Side-chain edits in a helical minibinder against a vigilin-like protein

The site on this vigilin-like protein from Euteleostomi poses a problem of mixed chemistry: nonpolar side chains lie among charged ones, and a binder must cover the former without stranding the latter.

Target sequence: ENERTKDLIVEQRFHRTIIGQKGEKIKEVRDKFPEVIINFPDPSQKSDIVQLRGPKNEVEKCAKFLQKIIADLIENSFSLSVPIFKQFHKNIIGKGGANIKKVRL

Starting binder, 82 residues: SLPRELSYLIIYYKIRAKKLKKNKKELKKRQKKTIKYLKAAGQKKKAKQIKKTLKAQLKVYKKVIKKAKKAAKLAKKLKKKN

Backbone model:
Amino acid sequence: ENERTKDLIVEQRFHRTIIGQKGEKIKEVRDKFPEVIINFPDPSQKSDIVQLRGPKNEVEKCAKFLQKIIADLIENSFSLSVPIFKQFHKNIIGKGGANIKKVRL
Amino acid sequence: SLPRELSYLIIYYKIRAKKLKKNKKELKKRQKKTIKYLKAAGQKKKAKQIKKTLKAQLKVYKKVIKKAKKAAKLAKKLKKKN
């Protein structure tokens, strides 16, 4: 009765990361929201639109959950493949730059 | 050496900010086309929904870009002190 269809913007470049190699990652989301149908577009469509369909409250919860994953991907998906850069980042700057502020000479 | 490592960090965050800006710009461009198409097809409700979702994601991009720029400035300031 309270069915809702909601379109989310999920950049196509994140689709494989959210789905996982054999769908194992999206299965976790589907298991958490079993009443919500999550439709990813065919890769050939080059679309950023992911459709959620299901009970109104569950669709909204699922949307919030996915949007948090997307925000984390935007924040954390960039890296240069330079292991020393990554290790240096952890040791000197720390999460959010707090460690730089603590280094006093 | 610490000054050399700080120089790499400045470059890292500048490149990160540039790539984030590019991704934000491309997303905005693609979705403006989508919104224009939906309005032309008479799907005003769907166009409004996409516009709202786009605005929220552009705010996330803006926040993350600001963080990257701040990190580059902090590394540059620390390099000058050492």

All structures and binding effects were computed, not measured. Each mutant was built on, and compared with, the current lead, initially the starting binder.

The E5Q/Q31Y mutant was expected to reduce affinity. In the binder's first helix, Gln5 gave up the glutamate's contact with target Phe88. Tyr31 kept contacts with target Ile9 and Asp48 and added Ile49, but this broader reach did not rescue the pair.

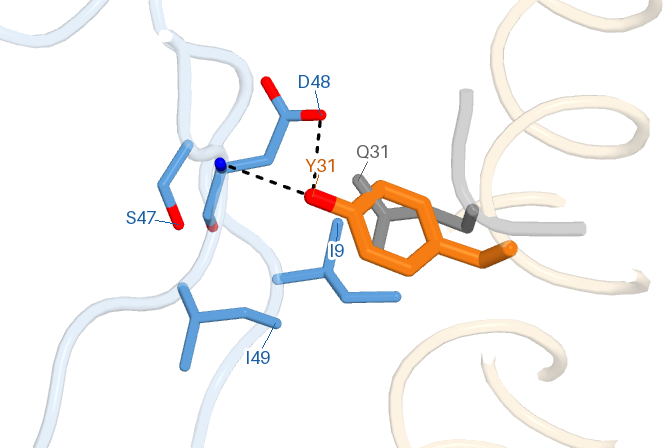
Q31Y beside target Ile9, Ser47, Asp48 and Ile49, with the old side chain gray, the new one orange and the target blue. In every panel, a dashed line is a polar contact in that particular model; some don't hold up in repeat predictions, and the text doesn't count them.

Q31L/Q57T was expected to enhance affinity and became the current lead. Leu31 traded a hydrogen bond to target Asp48 for packing against Ile9, Asp48 and Ile49, plausibly suiting the two isoleucines. In the second helix, Thr57 lost the glutamine's hydrogen bond to the target Ile9 backbone. Neither edit was tested alone.

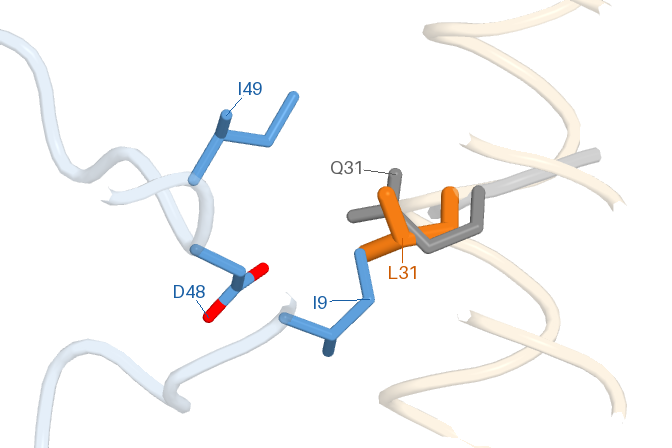
Q31L with target Ile9, Asp48 and Ile49.

A reduction in affinity was expected for R16D/K67M. Binder Arg16 had hydrogen-bonded to the backbone of target Glu75, and Lys67 had formed a salt bridge with its side chain. Both links vanished and the pose shifted, suggesting that this acidic spot prefers basic partners.

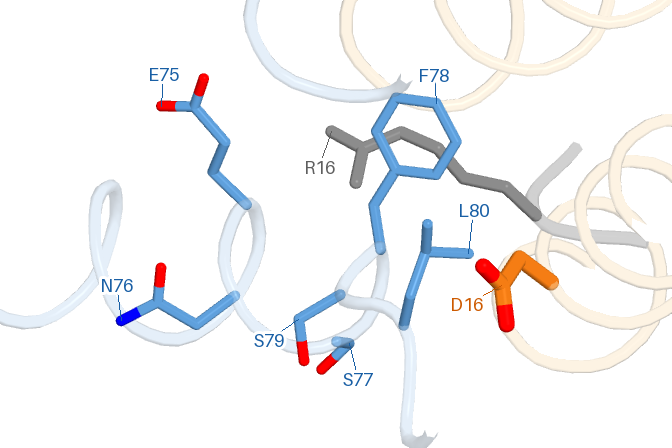
R16D with target Glu75 through Leu80.

I15L/L31F was also expected to reduce affinity. Binder Leu15 lost the isoleucine's hold on target Phe78, while Phe31 touched the same residues as leucine had. The lost packing or the bulkier ring could have been responsible.

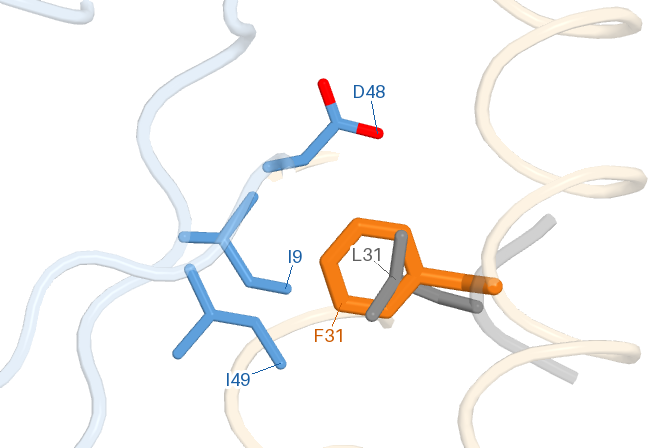
L31F with target Ile9, Asp48 and Ile49.

For L6I/V64R, the prediction was reduced affinity. Binder Ile6 settled against target Phe88, which leucine had only grazed, and Arg64 added a salt bridge to the valine's packing against target Glu75. These apparent gains left the result unexplained.

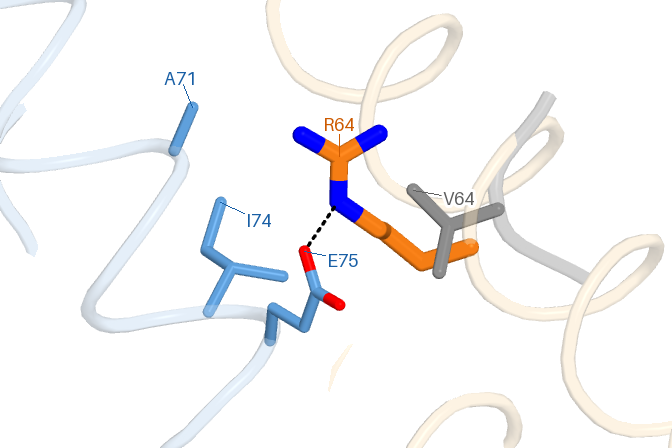
V64R with target Ala71, Ile74 and Glu75.

E5K/K32N was expected to leave affinity about unchanged. Binder position 5 lost contact with target Phe88, suggesting that this contact was dispensable, and position 32 had no stable partner before or after.

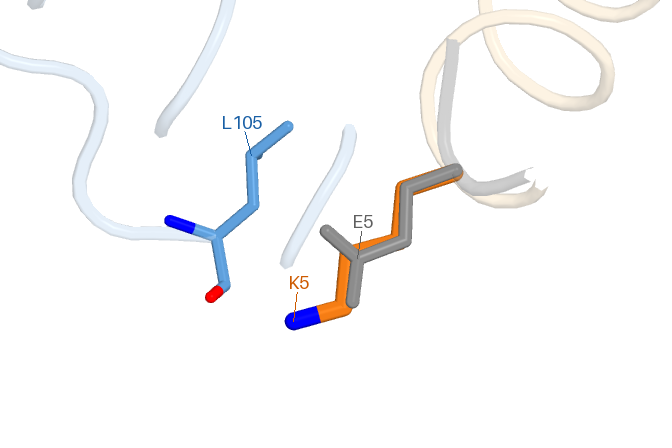
E5K near target Leu105, with the old binder overlaid on the new pose.

Little change in affinity was expected from Y61L/L74R. Binder Leu61 kept the tyrosine's packing on target Ile74 but lost its hydrogen bonds to Glu11 and Arg13. Binder position 74 moved from target Ile100 to Ile92, bonding to its backbone. The pose shifted, and new hydrogen bonds to the target backbone at Ser77 and Leu80 may have compensated.

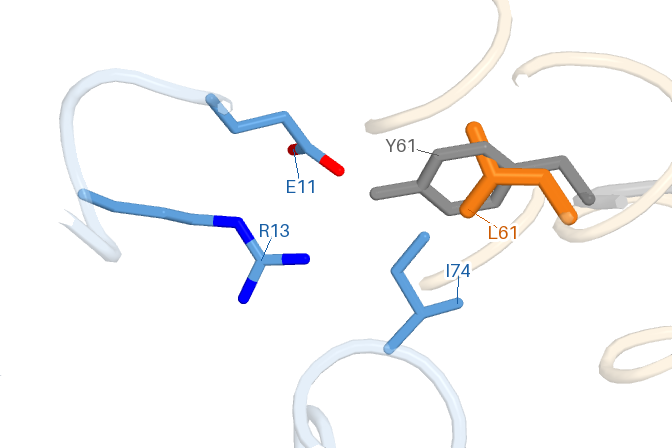
Y61L with target Glu11, Arg13 and Ile74.

I15W/L27E was expected to reduce affinity sharply. Binder Leu27 had lain against target Ile9, Glu11 and Asp48; glutamate lost the Ile9 contact and brought negative charge near both acids, probably causing repulsion. Trp15 still touched target Phe78, but binder Tyr12 no longer did, so crowding may have contributed.

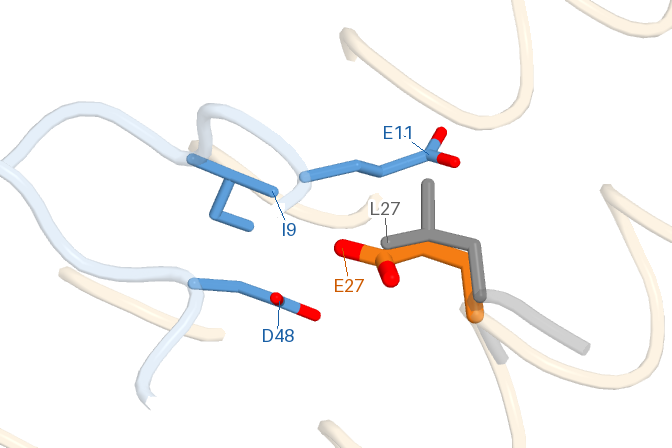
L27E with target Ile9, Glu11 and Asp48.

With I50V/L54F, expected affinity stayed about level. In the binder's second helix, the smaller Val50 still reached target Ile49, and Phe54, like leucine, only brushed target Ile9.

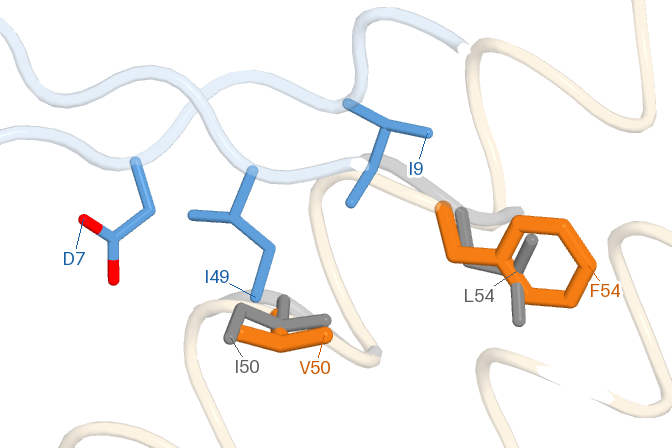
I50V/L54F with target Asp7, Ile9 and Ile49.

K19T/L27F was expected to reduce affinity. Thr19 retained the lysine's contact with target Phe78, whereas Phe27 kept target Ile9 and Glu11 but lost Asp48. Binder Tyr8 also left target Phe85. A rigid ring may fit position 27 less well than leucine.

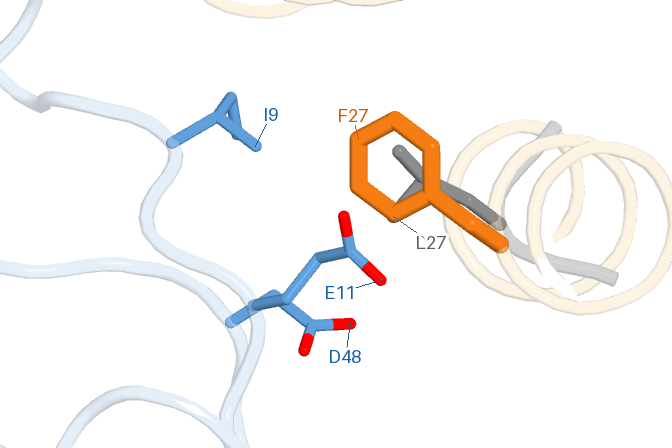
L27F with target Ile9, Glu11 and Asp48.

No appreciable change in affinity was expected for L2I/L31K. Binder position 2 went from no contact to grazing target Ile100. Lys31 exchanged packing on target Ile49 for a salt bridge with Asp48, perhaps offsetting the contacts lost at Phe85 and Phe88 as the pose shifted.

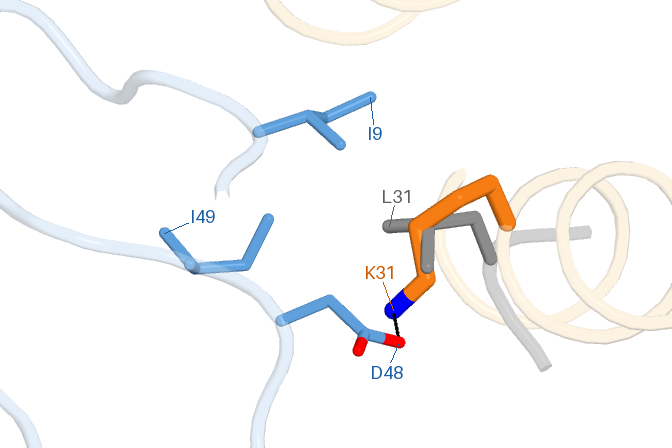
L31K with target Ile9, Asp48 and Ile49.

I15V/L74Y was likewise expected to preserve affinity. Binder Val15, branched near the backbone like isoleucine, stayed against target Phe78. Tyr74 lost the leucine's contact with target Ile100 at no evident net cost.

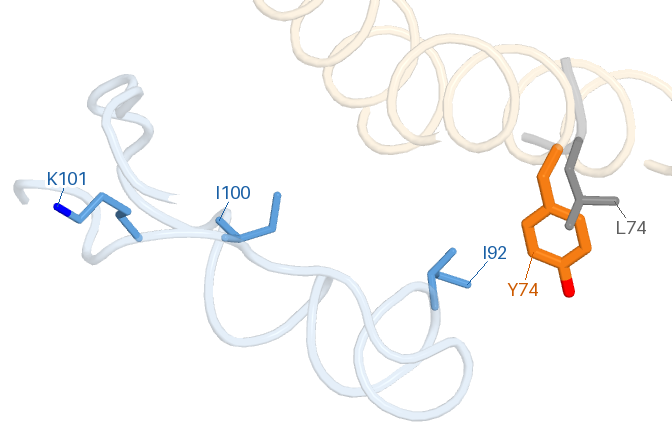
L74Y with target Ile92, Ile100 and Lys101.

Enhanced affinity was expected for K19Y/K76F, which became the current lead. Where lysine had touched only target Phe78, Tyr19 packed against Ser77, Phe78 and Ser81 and hydrogen-bonded to Ser81. Binder position 76 had no lasting target contact in either form, so the tyrosine, offering both a ring and a hydroxyl, was the likelier contributor, although it was not isolated.

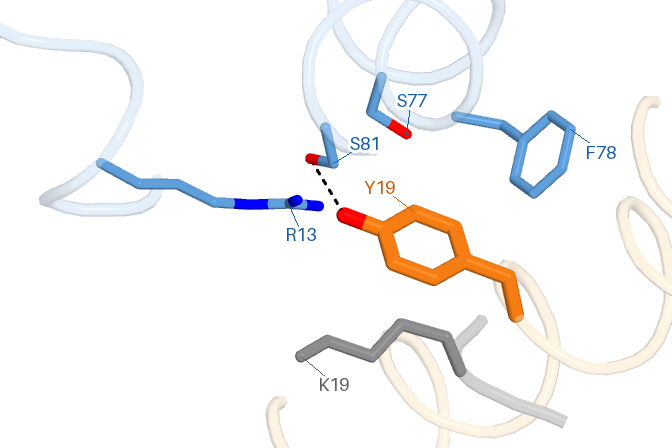
K19Y with target Arg13, Ser77, Phe78 and Ser81.

Y61Q/L74W brought a large expected reduction in affinity. Binder Gln61 kept contacts with target Glu11 and Ile74 but lost the hydrogen bond to Arg13. Trp74 lost the contact that leucine now made with target Val103, and the bond from binder Tyr19 to target Ser81 disappeared. Both positions had tolerated other replacements, so losing their original contacts seemed insufficient to explain the drop.

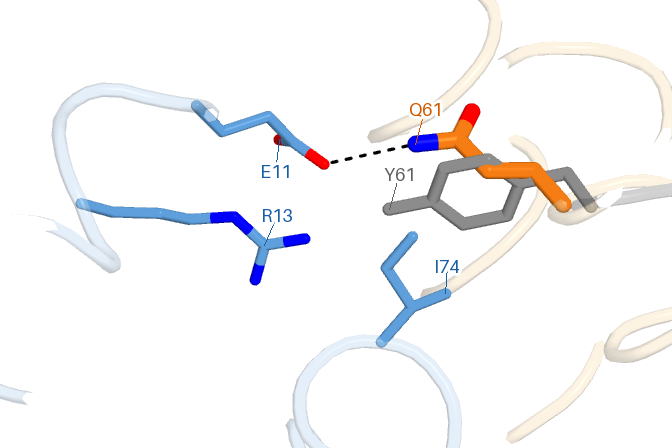
Y61Q with target Glu11, Arg13 and Ile74.

R30H/L78Y was expected to reduce affinity. Binder His30 replaced the arginine's salt bridge to target Asp48 with a hydrogen bond, probably a poorer match for a carboxylate. Binder Tyr78 packed against target Val103, which leucine had scarcely reached, but the pair still fell short.

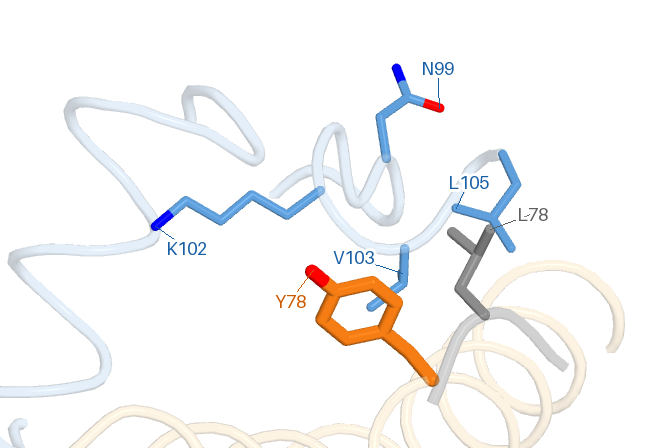
L78Y with target Asn99, Lys102, Val103 and Leu105.

For L9R/R30Y, a steep reduction in affinity was expected. Binder Leu9 had rested on target Ile92 and Ile93, a nonpolar patch ill suited to a charge, and arginine made no lasting contact. Tyr30 lost the salt bridge to target Asp48. Either loss could have mattered.

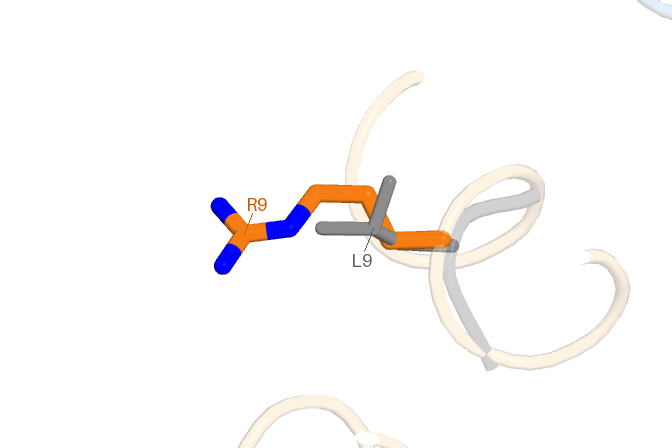
L9R, with the old binder overlaid on the new pose and no target residue close enough to show.

The best design overall was Q31L/Q57T/K19Y/K76F, with a confidently modelled interface and higher expected affinity than the starting binder.

Final sequence: SLPRELSYLIIYYKIRAKYLKKNKKELKKRLKKTIKYLKAAGQKKKAKQIKKTLKATLKVYKKVIKKAKKAAKLAFKLKKKN

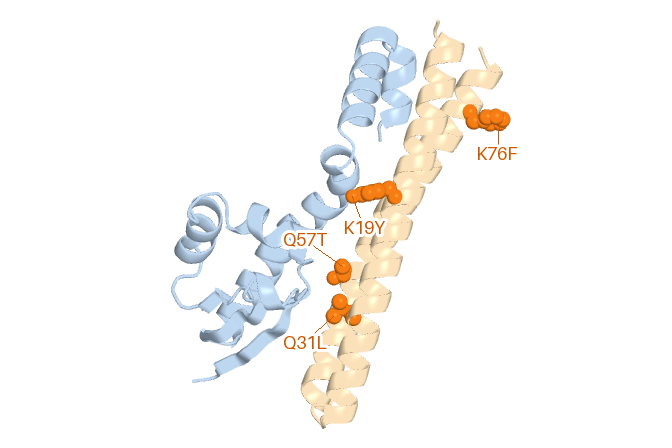
The final complex, with the target pale blue, the binder pale orange and the side chains changed from the start as orange spheres.

Because edits came in pairs, preferences at single positions remained inferences. The predictions favored nonpolar cover over the target's helices: binder Leu9 on Ile92 and Ile93, isoleucine or valine at binder position 15 on Phe78, and binder Tyr19 across Phe78 and its neighboring serines. Binder Tyr12 spanned target Phe78, Phe85, Phe88 and His89 but was never varied. Near target Ile9, they favored leucine at binder positions 27 and 31, with lysine tolerated at 31. They also favored basic partners for the target's acids: binder Arg30 for Asp48, and Arg16 and Lys67 for Glu75.

The predictions argued against an acid at binder position 27, a charge at 9, aromatic rings at 27 or 31, and removal of those basic partners. Tryptophan at 15 or 74 and glutamine at 61 also appeared only in poorly faring mutants. Added contacts alone did not ensure a gain in expected affinity.